Engineer: The target is a bacterial protein of the phage baseplate plug family, possibly a single domain of it: MTISTKLPLFSEDIYRYSVVLAGQVRYLRFYYNQRASSWHVDIENEGHQTVIKGLALVADYPMMQDYSITGWDGYLYLFPKSNAHLINLKDSKFTIAEHYELYHVYVPERDLE

The starting design is a 66-residue minibinder: QEVDYYFTLTRDDDGNLVTETRRESDNELISRDVYTPSDEELISVLYAFVDVDDDILDDIIAELLQ

The predicted pose of the binder on its target:
Amino acid sequence: MTISTKLPLFSEDIYRYSVVLAGQVRYLRFYYNQRASSWHVDIENEGHQTVIKGLALVADYPMMQDYSITGWDGYLYLFPKSNAHLINLKDSKFTIAEHYELYHVYVPERDLE
Amino acid sequence: QEVDYYFTLTRDDDGNLVTETRRESDNELISRDVYTPSDEELISVLYAFVDVDDDILDDIIAELLQ
Repeated sequence: MTISTKLPLFSEDIYRYSVVLAGQVRYLRFYYNQRASSWHVDIENEGHQTVIKGLALVADYPMMQDYSITGWDGYLYLFPKSNAHLINLKDSKFTIAEHYELYHVYVPERDLE
Repeated sequence: QEVDYYFTLTRDDDGNLVTETRRESDNELISRDVYTPSDEELISVLYAFVDVDDDILDDIIAELLQ
């Protein structure tokens, strides 16, 4: 069974919240990088140690799926809504939540005990 | 300036799950979402807000969904 957790997006320049992803508390910090013209996320574990820093959000791609990060399970996926064709992701600083939804996706490891 | 949000998870009298998002600096309500026991998103919401062992979470989900 695949578990998809919707990760809320906001329009503040920099914001942070905690969420449980694949059974682990994660702190997510989102910020808009003016030089890259894109949103980025930093992820920390419960002890505030870095999981990843500066991950650029890209649409229609399983972000972090190919990464070998100890203690991280699953991937992030930025899903374009039906109206996303009306805006370039790089121009979405204030409207990203109107045109996209962000998800964490994983398969629980029940069979492994 | 960084905005810190937090979430609360409660259950209303009808058995629904209620999530609220608030800003830490002034506790302003940003959003409130209600999930009925029949909503597909209910399971994902529980996994995202409840930090317990999967076995315990499975029991909670089974109790809530009937």

Where does it sit?

Analyst: Every structure and outcome here is a model's prediction, untested by experiment. The binder's first strand pairs with the target's backbone at Ile14 and Arg16, while binder side chains cover target Pro8, Phe10, Tyr15 and Tyr17. The binder's first helix runs past target Ile3 and Ser4 and makes a backbone hydrogen bond with target Val20.

Engineer: What happens on changing the binder's valine 50 to serine?

Analyst: The substitution is expected to hurt. This loop valine only grazes target Val20, yet with serine the model cannot place the binder reliably. Losing a nonpolar group may matter, though so light a contact explains little.

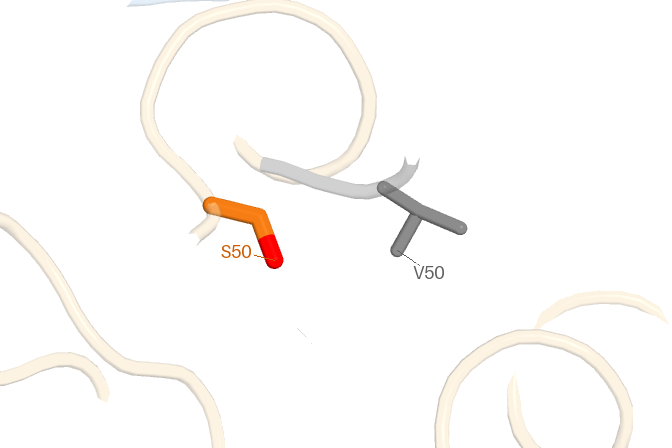
Valine 50 to serine on the earlier pose, with no target residue near enough to draw; close-ups show old side chains in gray, new ones in orange and target residues in blue. Each close-up shows one of several predicted models, with close polar atoms joined by dashes; a bond that most other predictions lack is treated as absent in the text.

Engineer: And alanine 48 to tyrosine, in the first helix?

Analyst: The modelled interface deteriorates. Binder Ala48 supplies the backbone hydrogen bond to target Val20, and with tyrosine the pose becomes uncertain. A large ring probably does not fit where the backbones come so close.

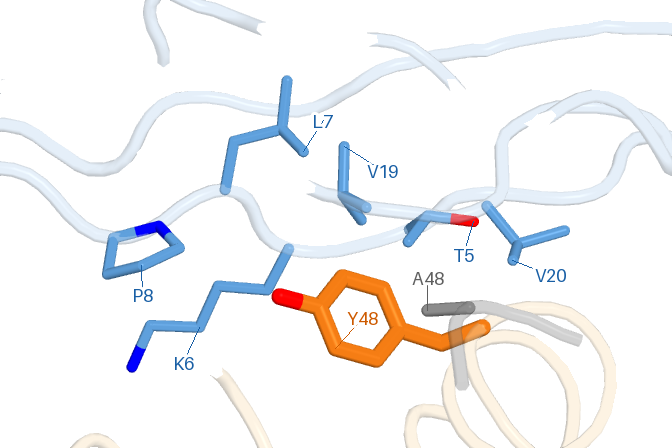
Alanine 48 to tyrosine, with target Thr5, Lys6, Leu7, Pro8, Val19 and Val20.

Engineer: How about glutamate 2 to lysine, phenylalanine 7 to histidine and valine 50 to glutamine together?

Analyst: That variant is disfavored by the calculation, and no dependable pose emerges. Binder Glu2 has a salt bridge to target Arg29, which lysine would turn into repulsion. Binder Phe7 lies against target Pro8 and Tyr17, and both it and Val50 become more polar. Any of these could be responsible.

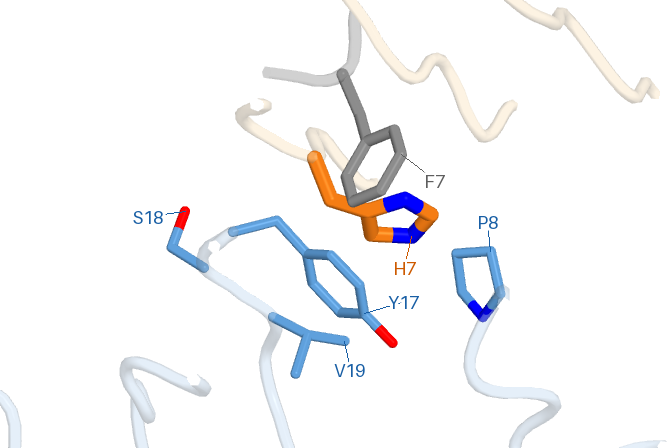
Phenylalanine 7 to histidine, with target Pro8, Tyr17, Ser18 and Val19.

Engineer: What about serine 44 to tyrosine?

Analyst: It is predicted to weaken binding. Ser44, in the binder's first helix, hydrogen-bonds to the backbone of target Ser4. Tyrosine leaves the docking unresolved, perhaps because its bulk holds the helix off that strand.

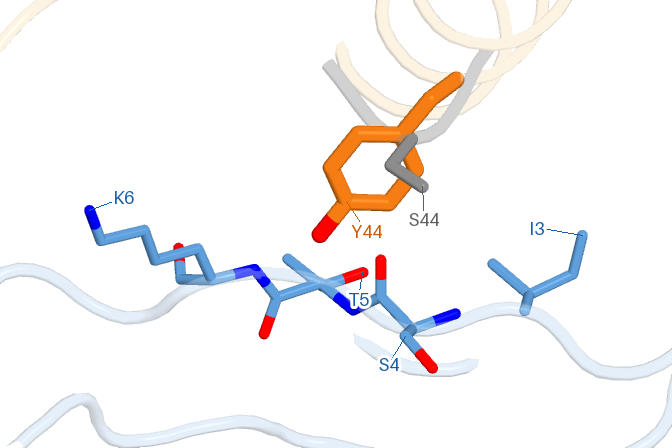
Serine 44 to tyrosine on the earlier pose, with target Ile3, Ser4, Thr5 and Lys6.

Engineer: In the second helix, what does aspartate 58 to isoleucine do?

Analyst: The prediction is essentially unchanged. Binder Asp58 forms a salt bridge with target Arg110, whereas isoleucine makes no lasting contact, so that bridge appears dispensable. The starting sequence remains the working design.

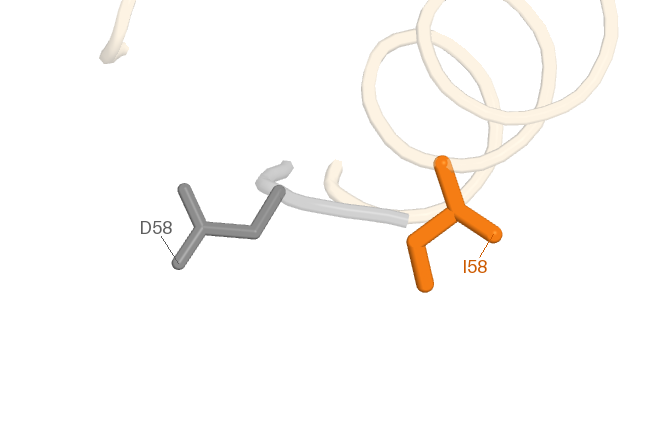
Aspartate 58 to isoleucine, with the old binder laid onto the new pose and no target residue near enough to draw.

Engineer: And serine 44 to glycine?

Analyst: The modelled interface improves, and this becomes the working design. The serine's hydrogen bond to target Ser4 gives way to one from the glycine backbone to target Thr5. Taken with the tyrosine result, this suggests that less bulk lets the helix settle against the target strand.

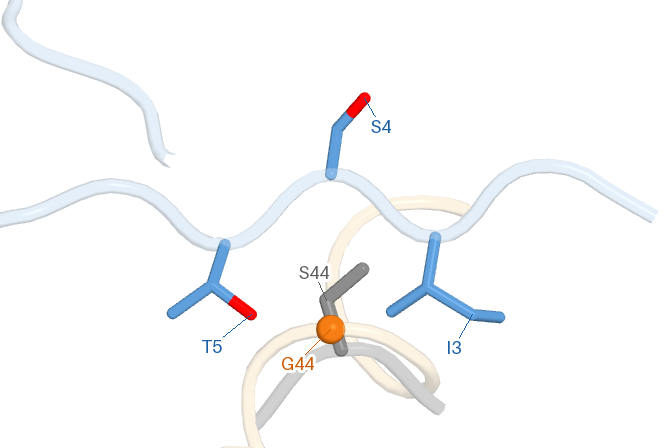
Serine 44 to glycine, with target Ile3, Ser4 and Thr5.

Engineer: Next door, what about isoleucine 43 to aspartate?

Analyst: That is predicted to impair binding severely. Binder Ile43 only brushes target Met1 and Ile3, but aspartate leaves no trustworthy pose. A charge beside these nonpolar residues may be costly, or the isoleucine may support the binder's own fold.

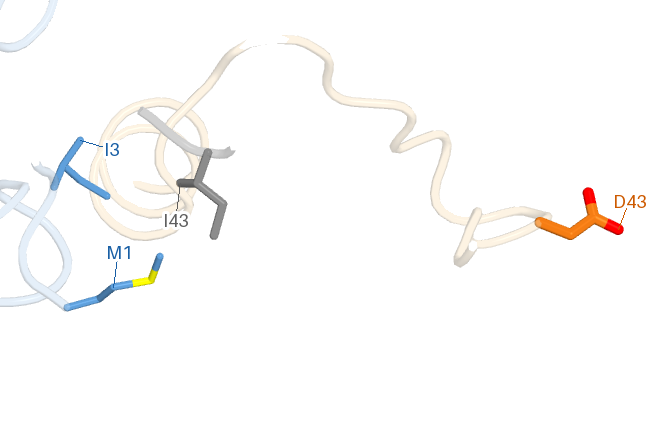
Isoleucine 43 to aspartate on the earlier pose, with target Met1 and Ile3.

Engineer: How does alanine 48 to isoleucine fare?

Analyst: It is strongly disfavored by the calculation. In the working design, binder Ala48 rests against target Thr5 and keeps its backbone bond to Val20. With isoleucine, as with tyrosine, the placement is uncertain, which points to a space too tight for bulky side chains.

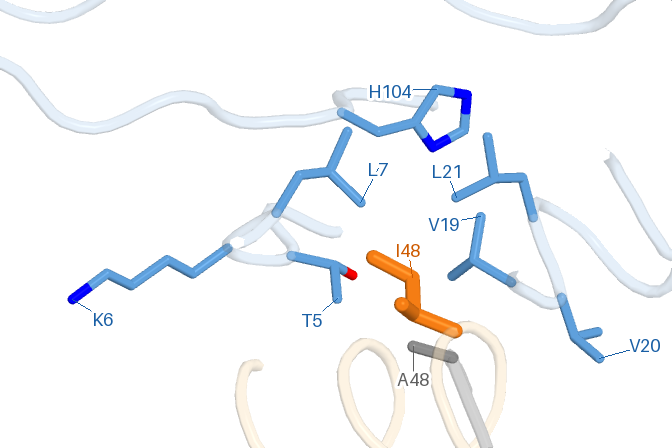
Alanine 48 to isoleucine, with target Thr5, Lys6, Leu7, Val19, Val20, Leu21 and His104.

Engineer: What about threonine 19 to arginine, on the second strand?

Analyst: This is expected to help, and it joins the working design. Threonine has no consistent contact, while the longer arginine just reaches target Lys6 and Pro8. Binder Phe49 also settles against target Val19. The added reach may contribute, although the arginine's contacts are faint.

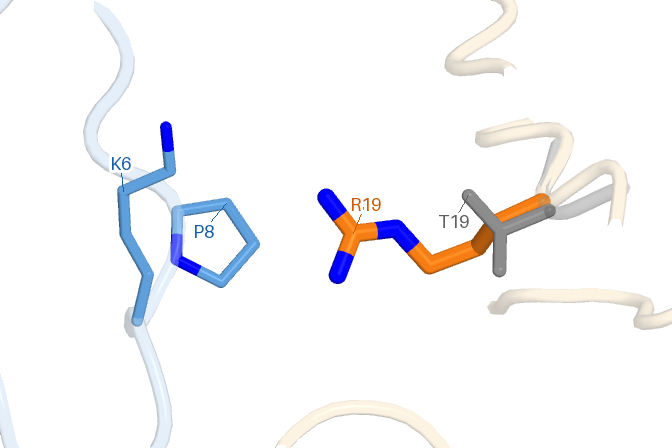
Threonine 19 to arginine, with target Lys6 and Pro8.

Engineer: And glutamate 2 to aspartate?

Analyst: The variant is predicted to weaken binding. Aspartate keeps the glutamate's contacts with target Ile14 and Arg16 and its salt bridge to Arg29, and adds a bridge to Arg16. Elsewhere, binder Val3 gains contact with target Tyr15, while binder Asp51 loses target Val20. The contacts give no clear cause, but an extra salt bridge does not guarantee a gain.

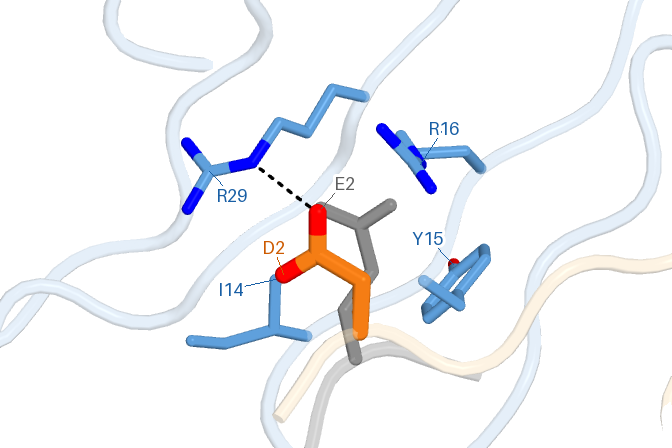
Glutamate 2 to aspartate, with target Ile14, Tyr15, Arg16 and Arg29.

Engineer: What if we combine glutamate 2 to methionine, alanine 48 to serine and valine 50 to proline?

Analyst: The set is predicted to strengthen binding, and the working design takes all three. Methionine gives up the salt bridge but lies across target Ile14, Tyr15, Arg16 and Arg29, plausibly suiting their nonpolar portions. The small serine keeps the backbone bond to target Val20, though the Thr5 contact goes. Proline sits against Val20, where valine by now has no stable contact.

Binder Arg19 also hydrogen-bonds to the backbone of target Lys6 and presses on Pro8, and binder Asp33 forms a salt bridge with Lys6. Binder Phe49, Asp51 and Asp58 lose their links to target Val19, Val20 and Arg110, respectively. No single substitution can take the credit.

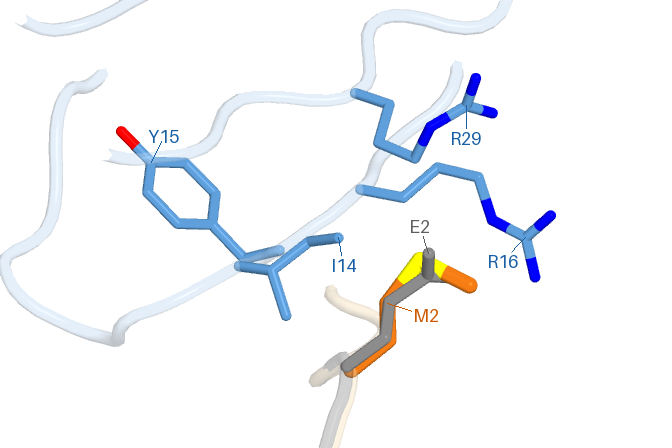
Glutamate 2 to methionine, with target Ile14, Tyr15, Arg16 and Arg29.

Engineer: What does glutamate 41 to leucine do in the first helix?

Analyst: It is favored by the calculation and is carried forward. Glutamate touches and hydrogen-bonds to target Tyr103. Leucine loses that bond but nestles against both Tyr103 and target Ser4, while binder Ile43 firms up against target Ile3. Nonpolar packing beside the ring seems worth more than the hydrogen bond.

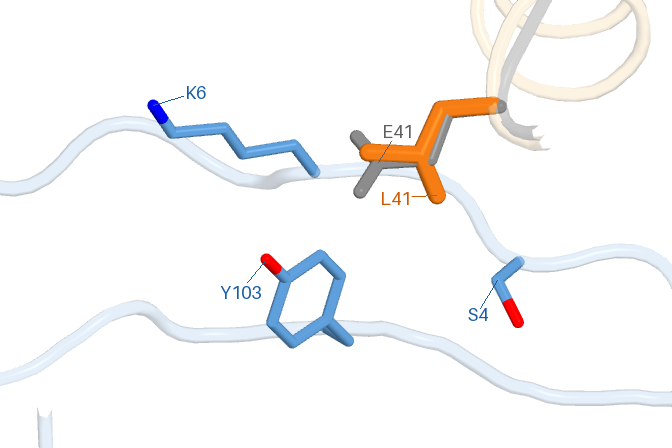
Glutamate 41 to leucine, with target Ser4, Lys6 and Tyr103.

Engineer: And phenylalanine 7 to leucine?

Analyst: The calculation shows no real difference, so phenylalanine stays. Leucine covers the same target Pro8 and Tyr17, suggesting that an aromatic ring is optional. The salt bridge from binder Asp33 to target Lys6 disappears without evident cost.

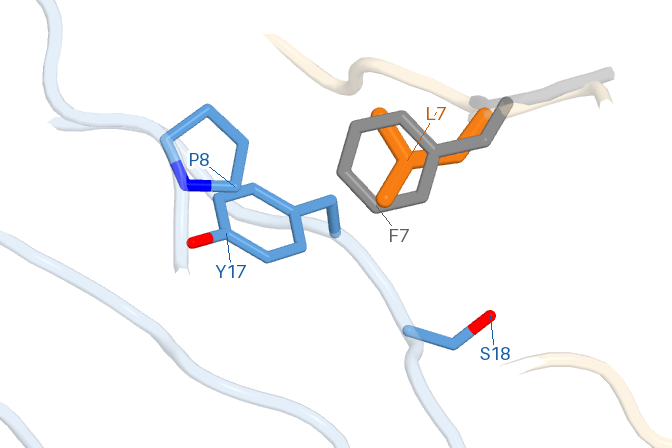
Phenylalanine 7 to leucine, with target Pro8, Tyr17 and Ser18.

Engineer: How about arginine 19 to tyrosine?

Analyst: The modelled interface deteriorates sharply. Tyrosine loses the arginine's hydrogen bond to the backbone of target Lys6 and only skims Pro8. Binder Asp33 also lets go of Lys6, and binder Leu41 of target Ser4. A long, flexible donor seems to reach this backbone in a way that neither a rigid ring nor a short threonine can.

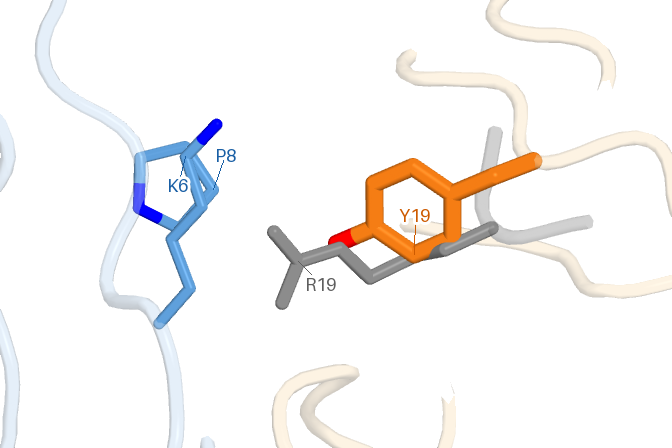
Arginine 19 to tyrosine, with target Lys6 and Pro8.

Engineer: What about tyrosine 5 to phenylalanine, phenylalanine 49 to tyrosine and proline 50 to aspartate together?

Analyst: They are expected to hurt a great deal, and the model finds no convincing pose. Binder Tyr5 lies against target Phe10 and Tyr15, with its backbone paired to Arg16, and the substitution removes only its hydroxyl. The other two put a hydroxyl and a charge near nonpolar target Val20, which binder Phe49 grazes and Pro50 covers. This variant cannot separate their effects.

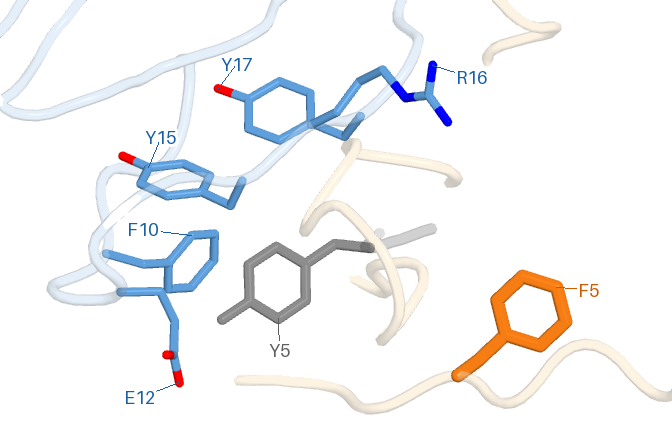
Tyrosine 5 to phenylalanine on the earlier pose, with target Phe10, Glu12, Tyr15, Arg16 and Tyr17.

Engineer: And phenylalanine 7 to methionine?

Analyst: Predicted binding stays about level, and the working design is unchanged. Methionine keeps the contacts with target Pro8 and Tyr17 and adds Val19, while binder Asp33 again loses its bridge to target Lys6. Several sizeable nonpolar side chains appear to serve here.

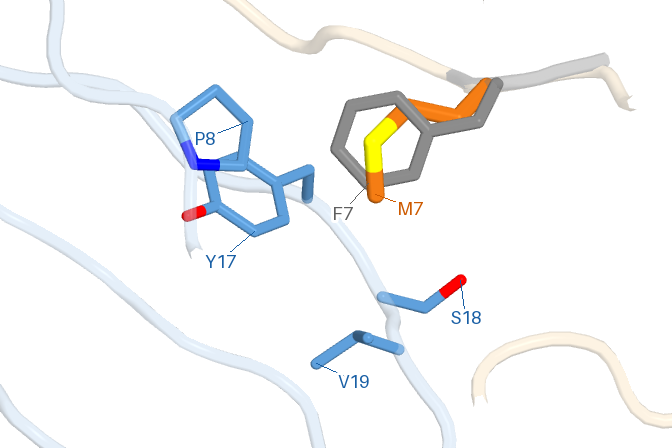
Phenylalanine 7 to methionine, with target Pro8, Tyr17, Ser18 and Val19.

Engineer: What does phenylalanine 49 to tyrosine do alone?

Analyst: It is predicted to impair binding, so phenylalanine is kept. Either ring makes only glancing contact with target Val20, which leaves the result unexplained. The setback is smaller than in the triple variant, suggesting that the substitutions at binder positions 5 or 50 add harm there.

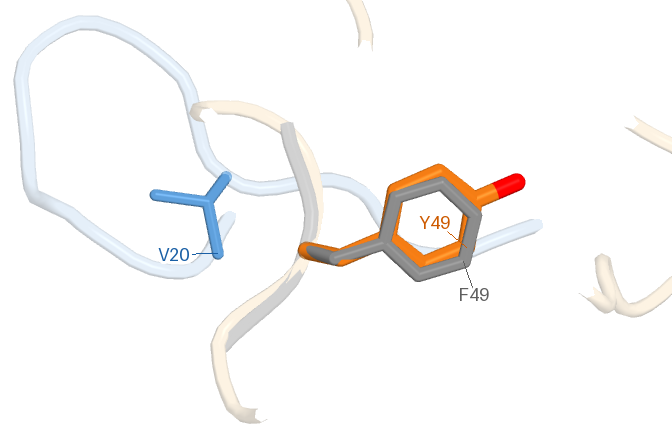
Phenylalanine 49 to tyrosine, with target Val20.

Engineer: Which design comes out best overall?

Analyst: The working design, with Met2, Arg19, Leu41, Gly44, Ser48 and Pro50. Its modelled interface is confident and greatly improved over the start: QMVDYYFTLTRDDDGNLVRETRRESDNELISRDVYTPSDELLIGVLYSFPDVDDDILDDIIAELLQ

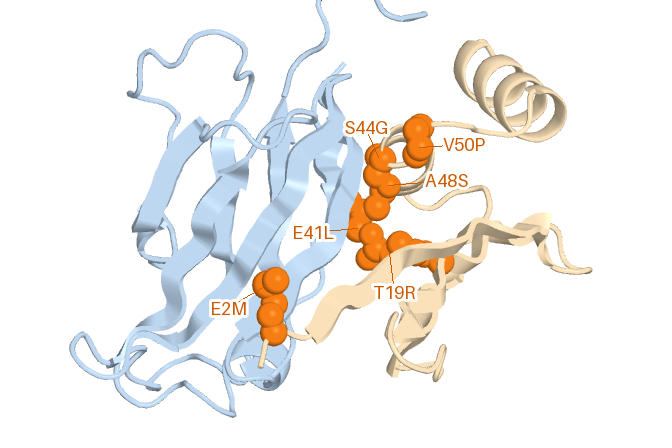
The whole final complex, with the target pale blue, the binder pale orange and side chains that differ from the start as orange spheres.

Engineer: So what does this target want from a binder?

Analyst: The predictions favor a strand that pairs through binder Val3 and Tyr5 with target Ile14 and Arg16, with binder Tyr5, Thr21 and Ile30 around target Phe10. They favor a sizeable nonpolar residue at binder position 7, over target Pro8 and Tyr17, and arginine at 19, reaching the backbone of target Lys6.

Along the binder's helix, they favor leucine at 41 against target Tyr103, isoleucine at 43 beside target Ile3, glycine at 44 and a small residue at 48. Methionine at 2 and proline at 50 are supported only as part of a combination.

They disfavor bulk at binder positions 44 and 48, aspartate at 2 or 43, tyrosine at 19 or 49, and serine at 50. Salt bridges to target Lys6 and Arg110 appear expendable, so close backbone approach and nonpolar packing look more valuable here than added charge pairs.